The target was a DUF3630 family protein from Colwelliaceae.

Target sequence: MTIAETLKISTVELVNQTSLQITFVKGWYQEDIPLLTSLVLSLLKDHYLIETIQGADREYTRFKWQGDYFMLNFECYSESCWIENETKANIPLLNLIKQYIETT

Starting minibinder sequence: DVLEEVRRILRENRDEIRRIVKEARRRLRDRGRDDGFVRLRIHNGRIESELLPPRDHDDRFERFERDRDGYTLILEIRLR

Computed backbone of the complex, before any changes:
Amino acid sequence: MTIAETLKISTVELVNQTSLQITFVKGWYQEDIPLLTSLVLSLLKDHYLIETIQGADREYTRFKWQGDYFMLNFECYSESCWIENETKANIPLLNLIKQYIETT
Amino acid sequence: DVLEEVRRILRENRDEIRRIVKEARRRLRDRGRDDGFVRLRIHNGRIESELLPPRDHDDRFERFERDRDGYTLILEIRLR
């Protein structure tokens, strides 16, 4: 793994107005998720980590940001990563997250 | 425990599983589709797969059974 050398976000796209899908420059495995989580959340100033839940093929981190609750999700075997609002209703904040990620 | 055993089985087979998922996604795109599921059945290290049509919700389906003769793990993966 070249984790420390190539950890970068490639694209971020809002899908169906409910899911902010994120891709990375390099392929990743389940072991990389802690570093990828740190990368993504470091771009969201003043976030608050609530919990991380680890399943067999998925891992997600709940966090609070700008007064709302979100989940950062990874699905290992489809190599998918996305952020969603816990209530699924606050689309403007997902667009703001997208802008924060894109301006780095 | 059960979660750790399922994780071990998936990790031991991760290259073949990712190849299956990538191929399933390619087959969907060749048909002009970009949504669906692949169902994996892993029985004592032998993997069978089935491409499933999309559905209205993203239910996680997984089932794991172990007995004296081995194990069977069933898992569905969303193709996005």

Every structure and binding outcome here came from prediction, not measurement.

If I had to sum up the predicted effect of V6I in a word, it would be neutral. Valine in the binder's first helix rested against target A56, and isoleucine did the same with its extra carbon. Binder R80 also gained a salt bridge to target E75, without evident benefit, and the starting design was kept.

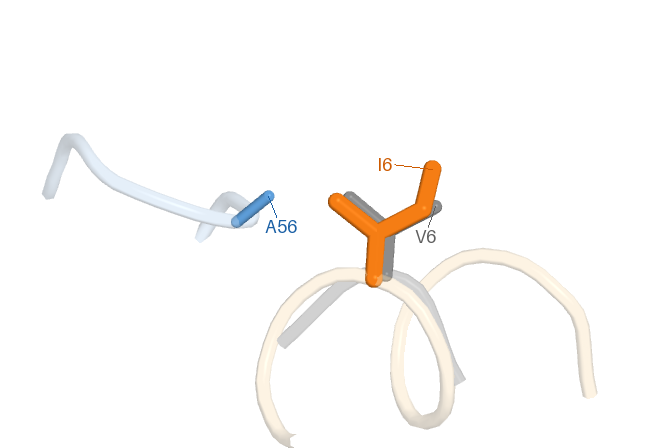
V6I beside target A56, with the old side chain in gray, the new one in orange and the target in blue. The close-ups each come from a single predicted structure, whose polar contacts are dashed; the text follows the consensus of the predictions, so the two can differ.

The R18K mutant was predicted to bind about as tightly as the best design so far. In the first helix, arginine hydrogen-bonded to the backbone of target W28 and C76, lay against Y29, Y77 and E79, and formed a salt bridge with E79. Lysine kept the W28 bond, both tyrosine contacts and the salt bridge, suggesting that another long, positive side chain could do most of the job. Arginine stayed.

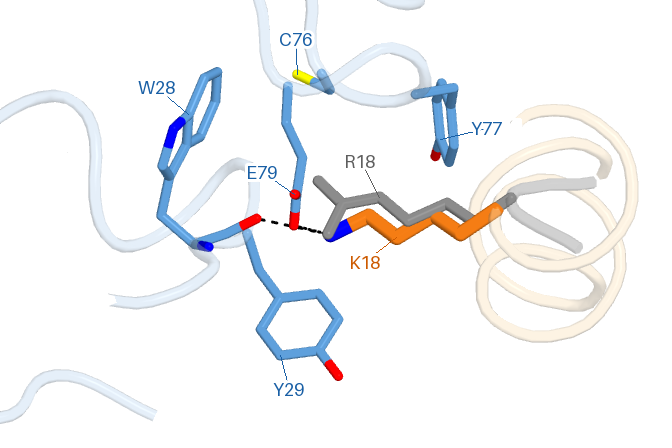
R18K among target W28, Y29, C76, Y77 and E79.

R60Q, compared with the best design so far, was predicted to enhance affinity greatly. This loop arginine had formed a salt bridge with target D57, but it also sat near the positive charge of target R58. Glutamine only grazed both, and binder I77 gained a contact with target E75. Relief from repulsion probably outweighed the lost salt bridge. R60Q was carried forward.

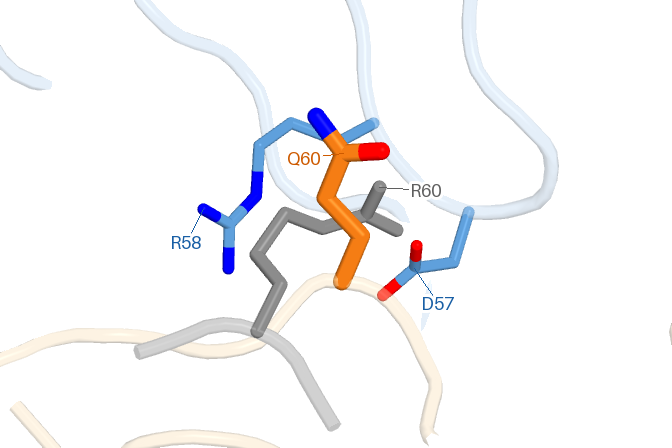
R60Q near target D57 and R58, with the old binder laid onto the new pose.

Q60K: a worse binder, by prediction. Lysine restored the salt bridge to target D57, while binder I77 lost its contact with target E75. Both positive residues thus fared worse than glutamine, which suggested that a charge pair must be judged together with its neighbors, here target R58. Glutamine remained.

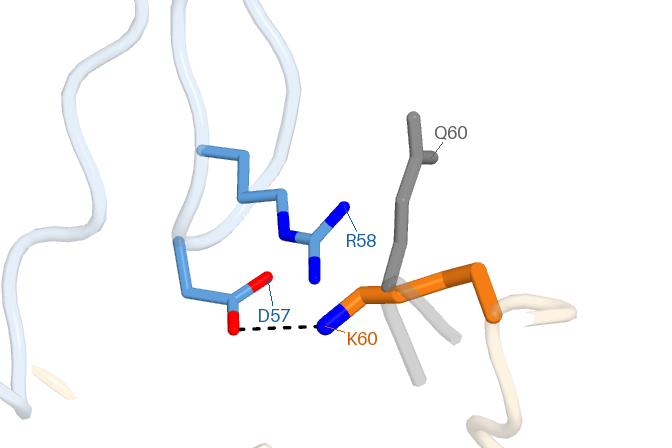
Q60K beside target D57 and R58.

After L75T, the binder was expected to bind far more loosely. Leucine on the fourth strand had leaned on target D57, which the shorter, more polar threonine scarcely reached. Binder V21 also lost target Y77, and binder I77 shifted from target E75 to S78. Leucine's reach may have helped seat this part of the interface, and it was retained.

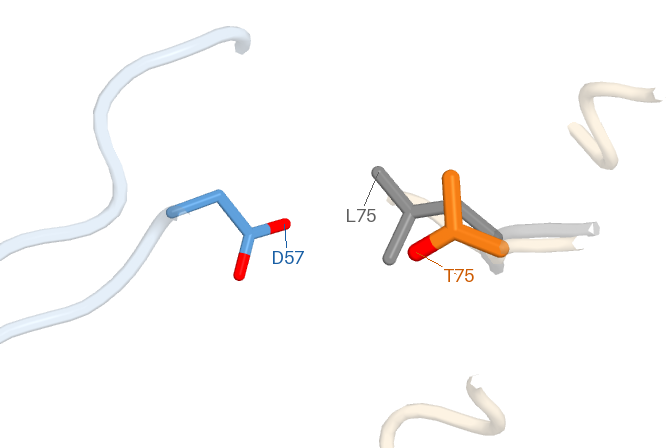
L75T next to target D57.

Summed up briefly, the prediction for L3F, L75E and R80K together was far worse. Binder position 3 still touched target G55 and A56, and position 80 still touched target W82, but binder R7 lost its hydrogen bond to the G55 backbone. The new glutamate placed a negative charge near target D57. That repulsion was a plausible cause, though the combination did not isolate it. All three mutations were dropped.

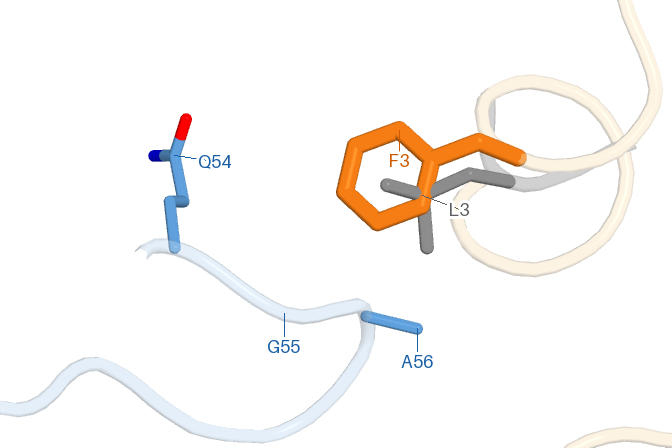
L3F beside target Q54, G55 and A56.

The modelled complex with the R18L mutant was far weaker than with the best design so far. Leucine touched target Y77, S78 and E79, but could supply neither the backbone hydrogen bonds nor the salt bridge. Binder R14 took up bonds to target W28 and E79 while giving up its own salt bridge to E31. One arginine apparently could not cover for two, and the mutation was discarded.

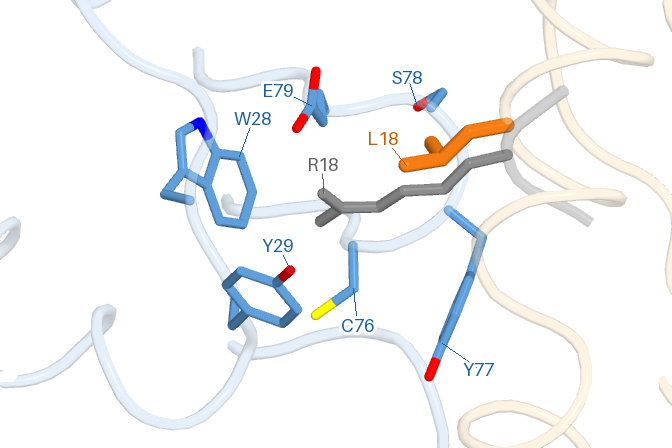
R18L among target W28, Y29, C76, Y77, S78 and E79.

R18E was predicted to reduce affinity sharply relative to the best design so far. The mutant could not be placed reliably on the target, so its contacts were unknown. Reversing the charge presumably turned attraction to target E79 into repulsion, besides removing the hydrogen-bond donors. Arginine again stayed.

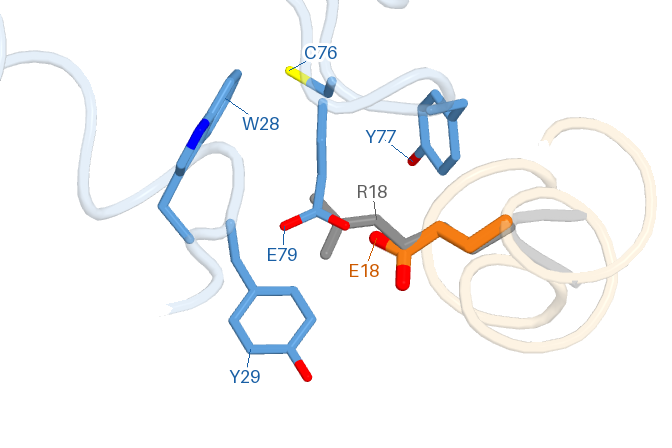
R18E laid onto the earlier design's pose, near target W28, Y29, C76, Y77 and E79.

R25Y, F61L and R80L: no appreciable change in predicted binding. Tyrosine lay against target S78 instead of hydrogen-bonding to its backbone, binder position 61 made no lasting contact in either form, and leucine at 80 kept the contact with target W82. Elsewhere, changes included a new salt bridge from binder R7 to target E59 and the loss of binder V6's contact with target A56. The mutations may have been individually mild or may have offset one another, and none was kept.

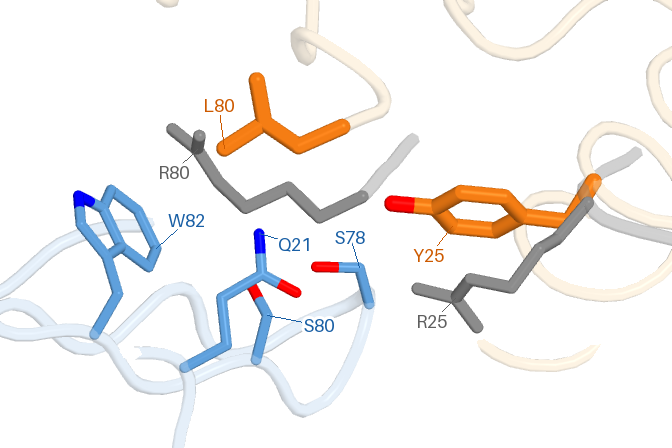
R80L and R25Y with target Q21, S78, S80 and W82.

After L10F, R14D and R18N, binding was expected to be far looser. No dependable arrangement of the complex emerged. All three original residues had touched target Y77, and the arginines had paired with target E31 and E79. Stripping positive charge from a helix facing these acids probably hurt, but no single mutation could be blamed. The set was rejected.

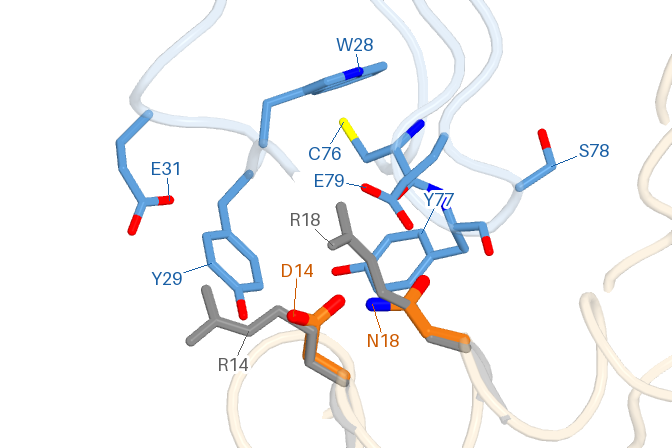
R18N and R14D laid onto the earlier design's pose, near target residues including Y29, E31, Y77 and E79.

If I had to sum up the prediction for R11M, it would be much worse. Arginine in the first helix had only brushed target E31 and Y77, and methionine brushed Y77 alone. Binder I77 also lost target E75, but these small changes did not explain so large a drop. R11 was retained.

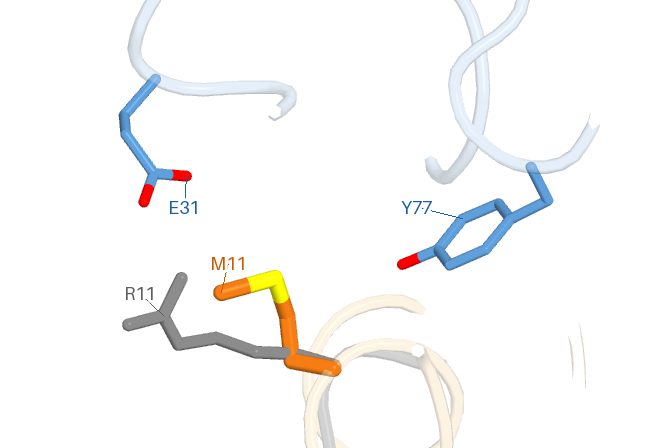
R11M near target E31 and Y77.

The Q60Y mutant was computed to bind far less tightly than the best design so far. Tyrosine made more direct contact than glutamine, pressing against target R58 and E75 and hydrogen-bonding to the latter. However, binder V21 lost target Y77 and binder I77 lost target E75. The bulky ring may have won its contacts at the expense of the surrounding fit, and glutamine stayed.

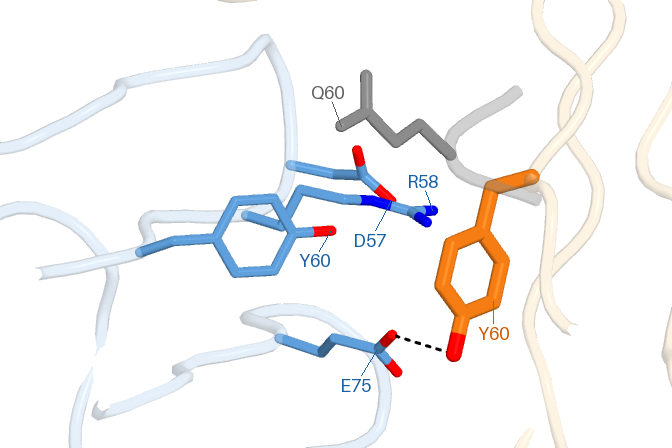
Q60Y among target D57, R58, Y60 and E75.

R14W, set against the best design so far, was predicted to reduce affinity greatly. Arginine had lain against target Y29 and Y77 while forming a salt bridge with E31, whereas the mutant had no trustworthy placement. A rigid, uncharged ring was probably a poor substitute for a flexible chain with a charged tip. It was not adopted.

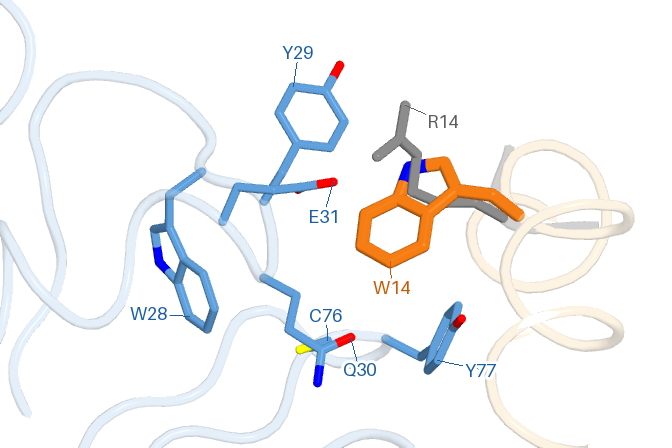
R14W with target W28, Y29, Q30, E31, C76 and Y77.

R18K, F61R and L75V: a far worse binder in the prediction. Lysine kept most of arginine's contacts, and binder position 61 still had no stable partner. Valine hardly reached target D57, and binder V21 and I77 lost target Y77 and E75, respectively. Since R18K alone had been neutral in the starting design and these losses echoed L75T, suspicion fell on L75V, although F61R could not be excluded. None was carried forward.

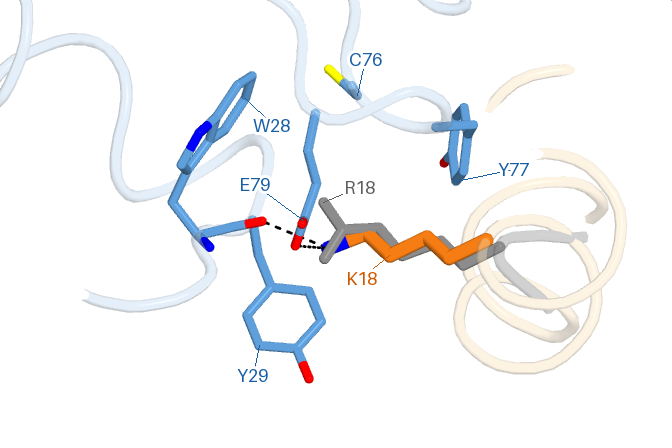
R18K in the triple mutant, with target W28, Y29, C76, Y77 and E79.

After L10F alone, the binder was predicted to hold the target far more loosely. Leucine had touched target A56 and Y77, while phenylalanine touched C76 and Y77. New hydrogen bonds joined binder D15 to target Y29 and binder E62 to target Y77, but binder R14 and R18 both lost their packing against Y77, and binder L3 lost target G55. The larger side chain seemed to disturb the helix's fit, and leucine remained.

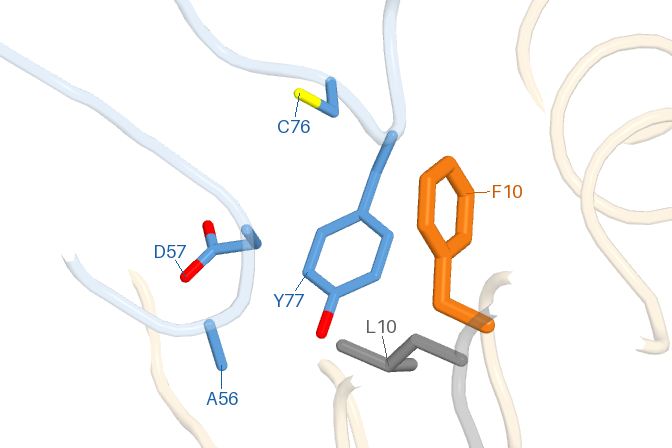
L10F beside target A56, D57, C76 and Y77.

In a word, the predicted result of I17V, R25Q and E62W was better. Valine preserved the contact with target Y77, and glutamine hydrogen-bonded to target S80 where arginine had bonded to the S78 backbone. On the third strand, tryptophan reached target A56, whereas glutamate had lacked a steady partner. Binder V6 lost A56, but binder K22 settled against target S78 and E79, forming a salt bridge with the latter. Added nonpolar contact and rearranged polar bonds may both have helped, so no mutation earned sole credit. All three were carried forward.

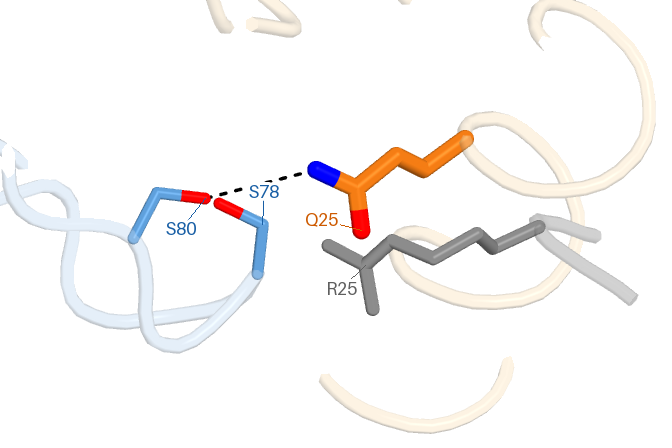
R25Q beside target S78 and S80.

The complex with the R18I mutant was predicted to be far weaker than with the best design so far. Of arginine's partners, isoleucine kept only target Y77. Binder K22 also lost its packing against target S78 and E79, and binder Q25 lost its bond to target S80. As with leucine, a nonpolar side chain apparently could not replace the charge and hydrogen bonds, and R18 stayed.

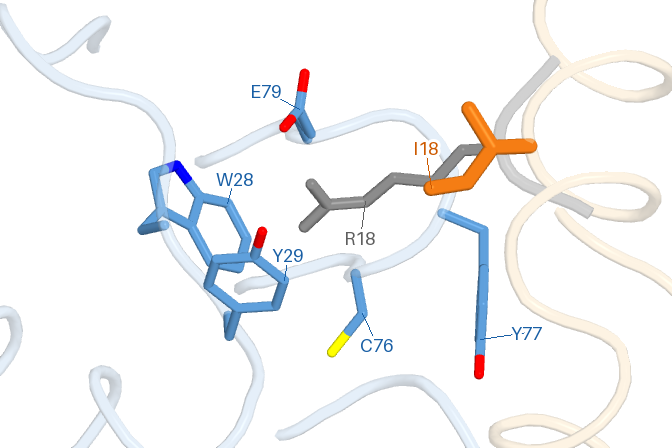
R18I among target W28, Y29, C76, Y77 and E79.

The best design overall carried I17V, R25Q, R60Q and E62W, and was predicted to bind far better than the start.

Final sequence: DVLEEVRRILRENRDEVRRIVKEAQRRLRDRGRDDGFVRLRIHNGRIESELLPPRDHDDQFWRFERDRDGYTLILEIRLR

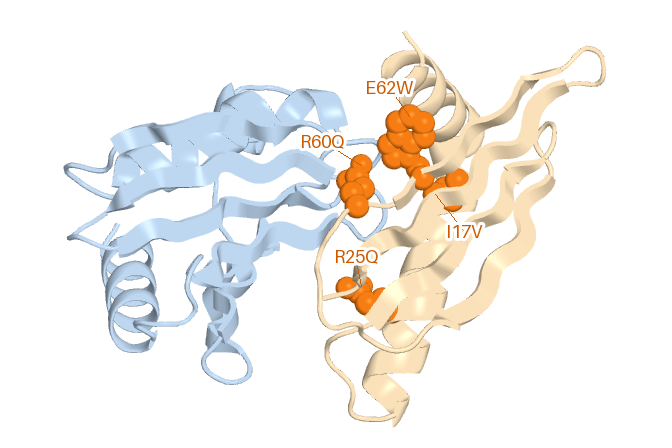
The whole final complex, with the target in pale blue, the binder in pale orange and the side chains changed from the start as orange spheres.

The predictions favored a binder whose first helix fitted around target Y77, with leucine at 10, aliphatic residues at 17 and 21, and arginines at 11 and 14. Binder position 18 called for a long, positive hydrogen-bond donor able to reach target E79 and the W28 backbone. Near target D57 and R58, the preferred binder residues were leucine at 75 and neutral glutamine at 60. Binder V17, Q25 and W62 were favored as a set.

The predictions disfavored nonpolar or acidic residues at binder position 18, the aromatic rings tried at 10, 14 and 60, methionine at 11 and positive charge at 60. Every mutant with a shorter or acidic residue at 75 also fared poorly. A new salt bridge or hydrogen bond was no guarantee of better predicted binding, especially when packing against target Y77 was lost along the way.